Scientist: The surface this minibinder covers is a stretch of strands, with neighbouring loops and helix, on a predicted GNAT superfamily acetyltransferase from Micromonospora, or perhaps one domain of it.

The target sequence is MSSEEQALVAEELIDSVERGRFELYRDGELVGWLYYTHLKPNRYALRHTEVESSHQHQGVAGAMVRRVFDEIRAREGTITAICPFVVEFLSRTTTYADLIDARHPGYSDRAAAESAQAKTGG

The binder starts as SEEEEEKESEEEAEANLGIDELIEIIIVLLKRFLKLAKKGIEISKYDIRFLISAIKQLIRRLKAQ

Co-folded model of the target and the binder:
């Protein structure tokens, strides 16, 4: 699927404060979600990323993470990277490096982040 | 073996998050669980599993002191 095709799909990021997760919708359908914990001072610990099974391999996780980073930047917030996908995403670009919390950056190594997540899921 | 590598990676992950950071995350997550429970909204299995892992990490760190 081309980048232009994906750009023409109605895509919306919604912050579900009640559930503590960002939700990505495409054409009104929930296709991905990212669990977070909002900490002081205005720091978002990004904990877990999921993509709906029928929408995997369609760039959903990457698109969602970019939108989440843009939203946190607009909120003048920072990020603690816990989710393995987020850690890997941040390792591949400097575009969002300014969002990483200086005091609480989280994991810098995807393997360490994956090990922590494997224990929660078994 | 893979099991031995996972054990060492787990120890490295614990070293990357401070005890105060783990406690803060646990507190905020539990406050959210309380709000959901009061509204009768189901707490996600992903949040529950994360809480269990965070508490286990915290206990291991406190035992190592």
């Amino acid at each position: 699927m081309s980048s232009e095709e994906q750009a023409l799909v109605a895509e919306e990021l919604i912050d579900s404060v009640e559930r503590g997760r960002f939700e990505l919708y495409r054409d009104g359908e929930l296709v991905g979600w990212l669990y977070y914990t909002h900490l002081k001072p205005n720091r978002y610990a990004l904990r877990h990323t999921e993509v709906e099974s029928s929408h995997q391999h369609q760039g959903v996780a990457g698109a969602m993470v970019r939108r989440v980073f843009d939203e946190i930047r607009a909120r003048e917030g920072t990020i603690t990277a816990i989710c393995p996908f987020v850690v890997e995403f941040l390792s591949r670009t400097t575009t969002y490096a300014d969002l990483i919390d200086a005091r609480h950056p989280g994991y810098s190594d995807r393997a360490a982040a994956e090990s922590a997540q494997a224990k929660t899921g078994g | 073996s893979e099991e031995e590598e996972e054990k060492e990676s787990e120890e490295e992950a614990e070293a990357n998050l401070g005890i105060d950071e783990l406690i803060e995350i646990i507190i905020v997550l539990l406050k959210r669980f309380l709000k959901l429970a009061k509204k009768g909204i189901e707490i996600s299995k992903y949040d529950i599993r994360f809480l269990i892992s965070a508490i286990k990490q915290l206990i291991r760190r406190l035992k190592a002191q």

Colleague: Every structure and binding outcome we discuss comes from computation, and none is measured.

Scientist: Each round makes a substitution in the working design, the best binder so far. Should Y46E be avoided?

Colleague: No, it boosts predicted binding. Y46, in the binder's third helix, lies against target Y35, H48 and E50. Glutamate keeps touching Y35 and H48, so an aromatic ring seems unnecessary. However, it puts a like charge near target E50, and binder S44 loses its hydrogen bond to Y35, so the contacts don't explain the gain. Y46E enters the working design.

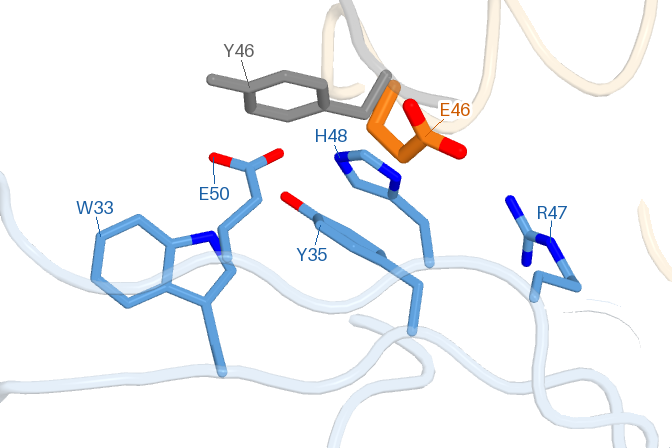
Y46E near target Y35, H48 and E50, with the old side chain gray, the new one orange and target residues blue. Only one of the repeated predictions is pictured each time, with dashes for its possible hydrogen bonds; some don't hold up in repeat predictions, and the text doesn't count them.

Scientist: Which binds more tightly, the R49H variant or the working design?

Colleague: The working design, by prediction. R49, also in the third helix, only grazes target Q117, and histidine makes no lasting contact. Arginine's reach or charge may help on this acidic target, but so faint a contact leaves the cause unclear. R49 stays.

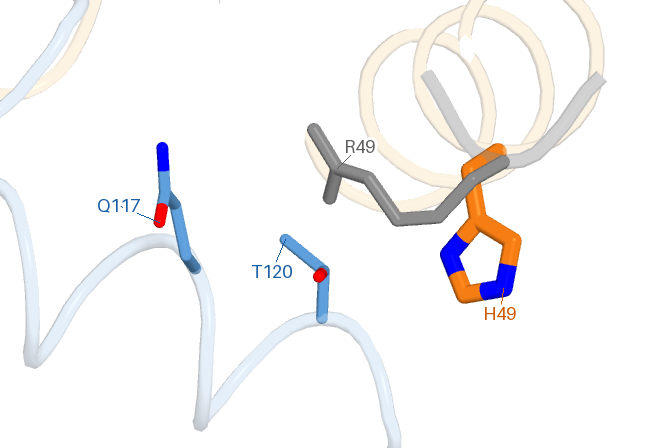
R49H with target Q117 and T120.

Scientist: Is I25N bad news for binding?

Colleague: Yes, it is predicted to be very bad news. I25, in the binder's second helix, rests against target L39. With asparagine, the binder has no reliable placement on the target. A polar amide probably makes a poor partner for that hydrophobic leucine, so isoleucine remains.

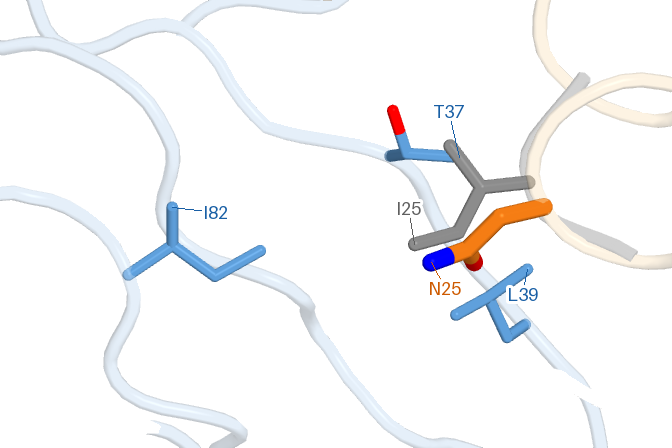
I25N laid onto the earlier design's pose, with target T37, L39 and I82.

Scientist: Should L29Q be avoided?

Colleague: No, modelled binding improves. One turn further along the second helix, L29 merely brushes target T37 and R47. Glutamine settles against T37 and hydrogen-bonds to it. Its amide offers threonine a polar partner that leucine cannot, which plausibly outweighs the loss of binder I41's contact with target E18. The working design now carries Y46E and L29Q.

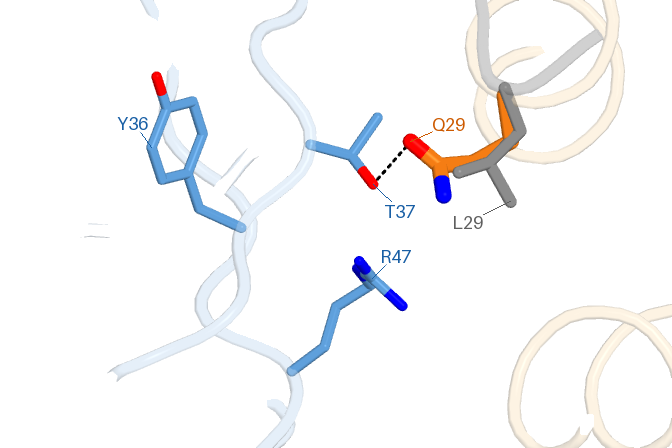
L29Q beside target Y36, T37 and R47.

Scientist: Compare A15I with the working design. Which holds the target better?

Colleague: The working design is expected to. A15 sits in the loop before the binder's second helix and has no persistent target contact. Isoleucine just reaches target G106 and Y107. That slight touch may not repay the cost of a branched, greasy side chain in the loop, and we keep alanine.

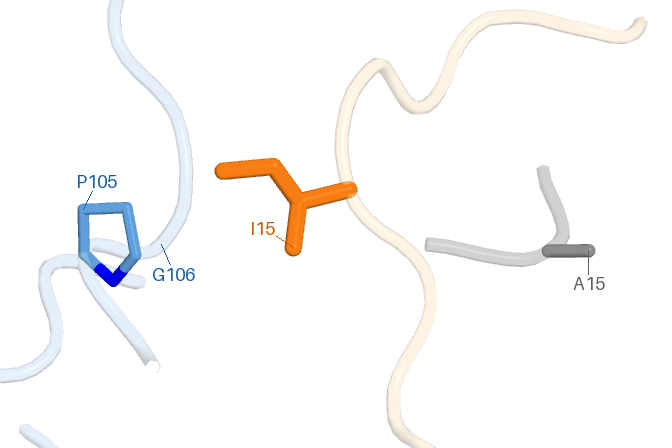
A15I with target P105 and G106, the old binder laid onto the new pose.

Scientist: Does F50D spell trouble?

Colleague: Yes, computed binding falls. F50, in the binder's third helix, lies against target R47 and I82. Aspartate forms a salt bridge with R47 but gives up I82, and binder Q29 and E46 lose their packing against target T37 and H48. Even with another new salt bridge, from binder R49 to target E50, charge pairing apparently cannot replace the ring's broad nonpolar face. F50 is retained.

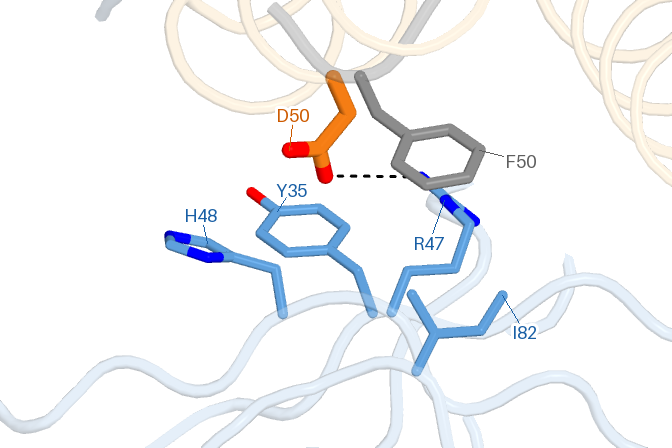
F50D among target Y35, R47, H48 and I82.

Scientist: Should we steer clear of R32N?

Colleague: Not necessarily; it is predicted to be neutral. From the second helix, R32 hydrogen-bonds to the backbone of target E18 and R19, but it also sits near the like charge of target R47. Asparagine has no regular contact with the target. Losing the bonds and relieving the repulsion may roughly cancel. With no gain, R32 stays.

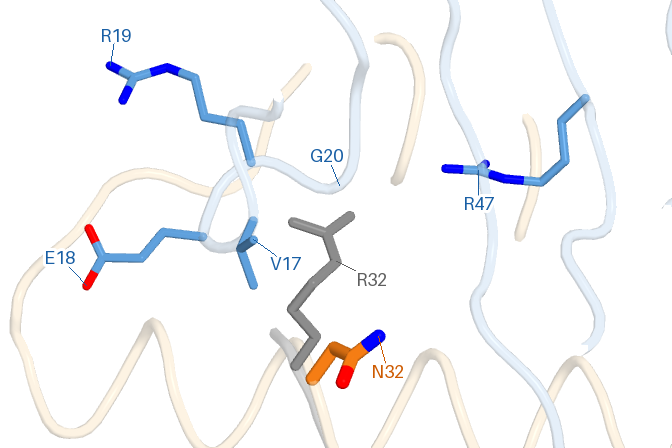
R32N with target E18, R19 and R47.

Scientist: Between Q29A and the working design, which binds more tightly?

Colleague: The working design, by a wide predicted margin. Binder Q29 both nestles against target T37 and hydrogen-bonds to it, while alanine makes no sustained contact. Taken with the earlier leucine, this suggests the position needs enough length to reach T37 and does best with a polar tip. Glutamine remains.

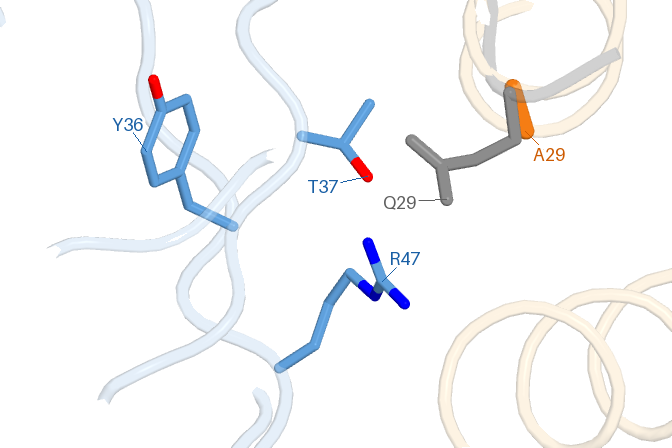
Q29A beside target Y36, T37 and R47.

Scientist: Is R32P bad news?

Colleague: Yes, modelled binding drops sharply. Proline loses arginine's hydrogen bonds to the backbone of target E18 and R19, but asparagine loses them without penalty. The likelier cause is that proline, lacking a backbone NH, distorts the binder's second helix. Nearby Q29 stops packing against target T37, which fits that reading. We keep R32.

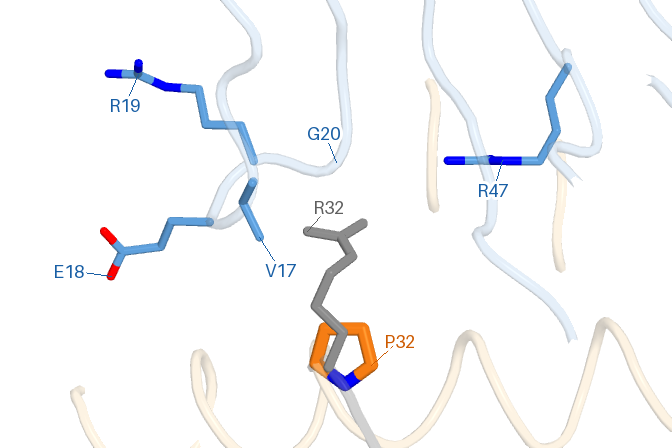
R32P with target E18, R19 and R47.

Scientist: Should D47I be avoided?

Colleague: Yes, predicted binding is far worse. The binder's D47, in the third helix, forms a salt bridge with the target's R47. With isoleucine, no dependable bound arrangement emerges. A hydrocarbon side chain cannot balance arginine's charge, so this pairing probably helps anchor the helix. D47 stays.

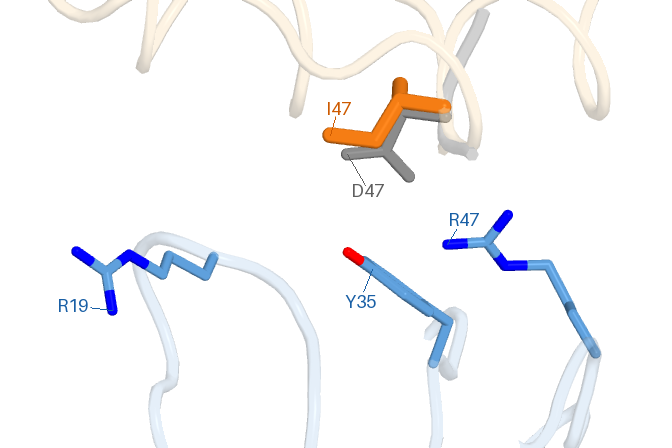
D47I laid onto the earlier design's pose, with target R19, Y35 and R47.

Scientist: How does L36V compare with the working design?

Colleague: They look equivalent in the predictions. L36, late in the second helix, leans on target E18, and the smaller valine does too. Binder I41 and S44 pick up contacts with target E18 and Y35, while binder L17 loses target I82 and binder Q57 loses its hydrogen bond to target Y107. Those trades may balance, and leucine is kept.

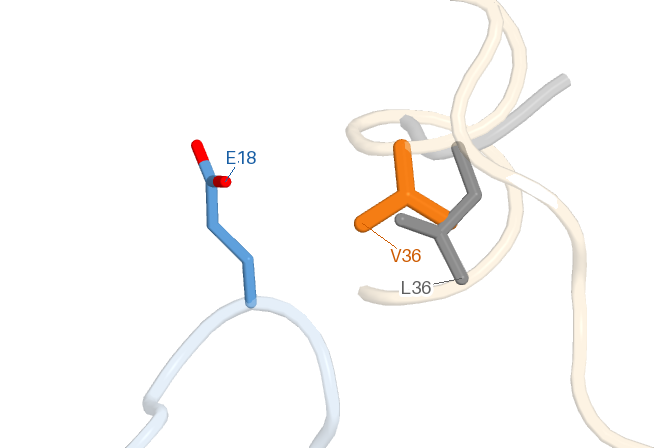
L36V next to target E18.

Scientist: Is I25T bad for binding?

Colleague: Yes, it is expected to weaken it. Binder I25 now touches both target T37 and L39; threonine keeps only T37, and the binder shifts. Binder L17 leaves target Y107, the salt bridge from binder E24 to target R43 breaks, and binder Q29 loses its hydrogen bond to T37. As with asparagine, a smaller, polar side chain seems unable to secure L39. I25 remains.

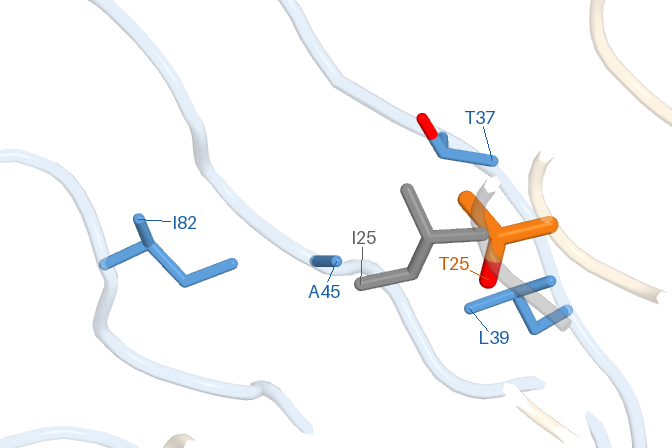
I25T among target T37, L39, A45 and I82.

Scientist: Is L36N one to avoid?

Colleague: Not necessarily; computed binding is about the same. Asparagine exchanges leucine's packing against target E18 for a hydrogen bond to that residue's backbone, while binder L17 and Q57 lose their contacts with target Y107. Position 36 apparently need not be hydrophobic, but the working design is unchanged.

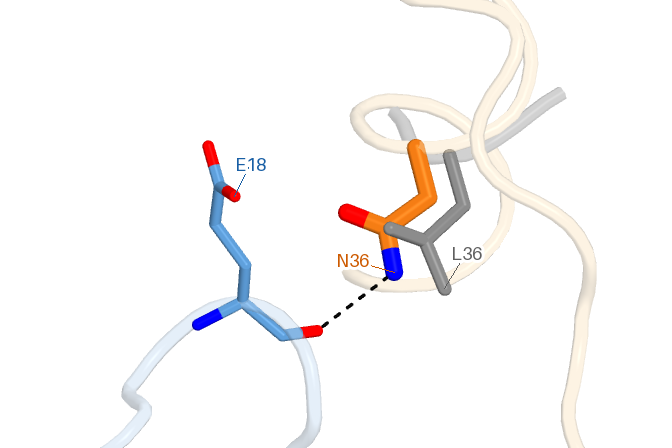
L36N next to target E18.

Scientist: Which binds more tightly, E21N or the working design?

Colleague: The E21N variant, in the predictions. Early in the second helix, E21 forms a salt bridge with target R43 and touches target H104. Asparagine hydrogen-bonds to R43 and still touches H104. Binder D20 gains a hydrogen bond to H104, although binder E24 comes away from target L39. With E24 already pairing with R43, a shorter, neutral side chain may ease the crowding of negative charges. E21N joins Y46E and L29Q.

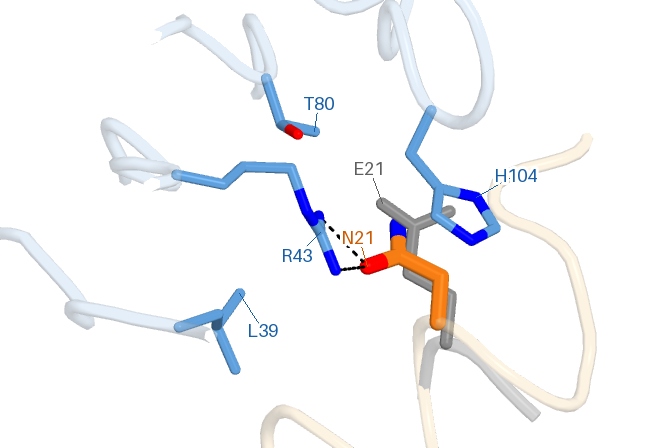
E21N with target L39, R43, T80 and H104.

Scientist: Is N16G bad news?

Colleague: It is predicted to be neither good nor bad. N16, in the binder's loop, skims target Y107, and glycine skims both G106 and Y107. The side chain seems to contribute little, and the added flexibility brings no evident benefit. N16 stays.

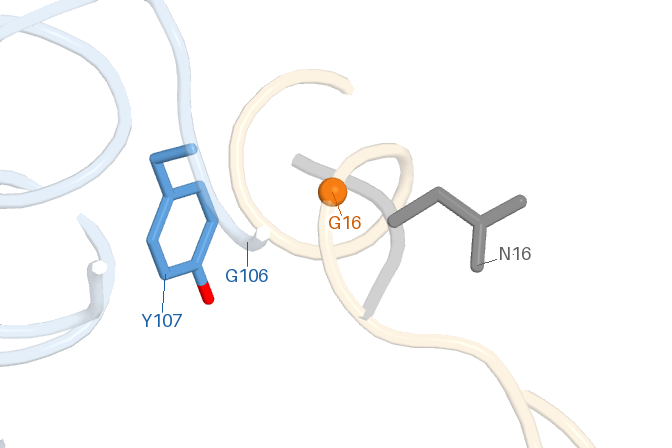
N16G near target G106 and Y107.

Scientist: Should L36Q be avoided?

Colleague: Yes, modelled binding drops. Glutamine replaces leucine's packing against target E18 with a hydrogen bond to its backbone. Asparagine makes that same exchange harmlessly, so the contacts don't account for the difference. Glutamine's longer, more flexible side chain might cost more to hold in place. We keep L36.

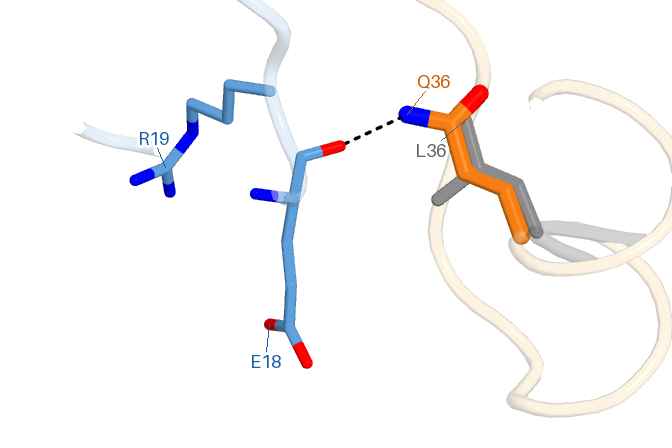
L36Q beside target E18 and R19.

Scientist: Compare L17H with the working design. Which binds more tightly?

Colleague: The working design is predicted to, by far. From the binder's loop, L17 tucks against target I82, G106 and Y107. Histidine instead lies against target R103 and hydrogen-bonds to it. Binder D20 loses its bond to target H104, and binder E24 swaps its salt bridge with target R43 for contacts with L39 and the K40 backbone. Other changes, including a salt bridge from binder E46 to target R47, fail to compensate. Leucine probably pins the loop to a nonpolar patch that suits histidine poorly, so it stays.

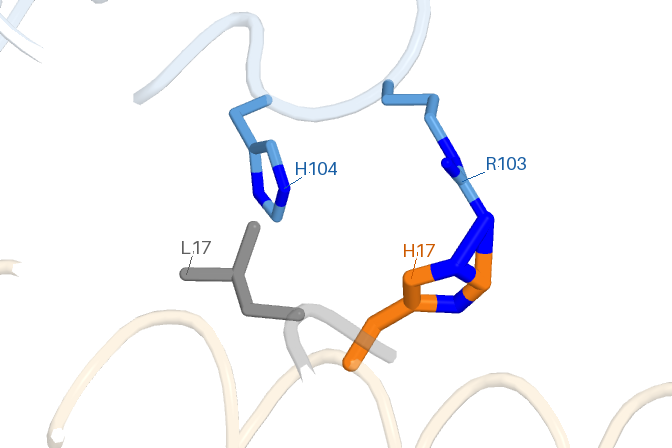
L17H with target R103 and H104, the old binder laid onto the new pose.

Scientist: Which design comes out best overall?

Colleague: The one carrying E21N, L29Q and Y46E. Its predicted binding is far better than the starting design's, and its interface is modelled with confidence.

Its sequence is SEEEEEKESEEEAEANLGIDNLIEIIIVQLKRFLKLAKKGIEISKEDIRFLISAIKQLIRRLKAQ

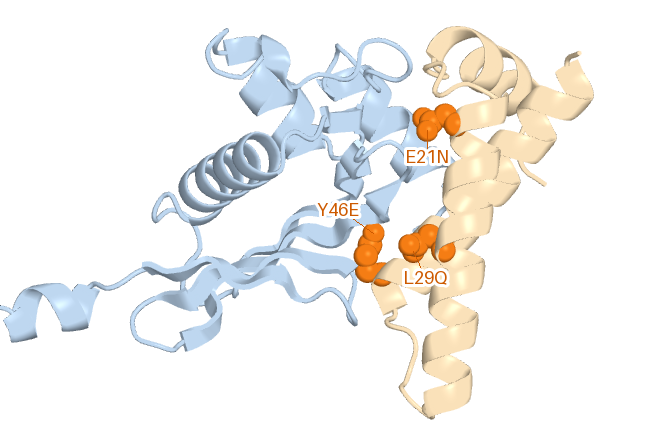
The whole final complex, with the target pale blue, the binder pale orange and the side chains that differ from the start as orange spheres.

Scientist: So what does this target want from a binder?

Colleague: The predictions favor hydrophobic anchors with well-placed polar partners. The binder's anchors are L17 against target I82 and Y107, I25 against target T37 and L39, and F50 against target R47 and I82. On the polar side, they favor glutamine at binder position 29 to reach target T37, aspartate at 47 to pair with target R47, and asparagine at 21 beside target R43 and H104. Glutamate is preferred to tyrosine at 46, and arginine to histidine at 49, for less certain reasons.

Binder positions 16, 32 and 36 tolerate some changes, but the predictions argue against proline at 32, glutamine at 36 and isoleucine at 15. Above all, they disfavor shortening Q29, removing D47's charge, or trading a hydrophobic anchor for a polar residue, even one that brings a new hydrogen bond or salt bridge.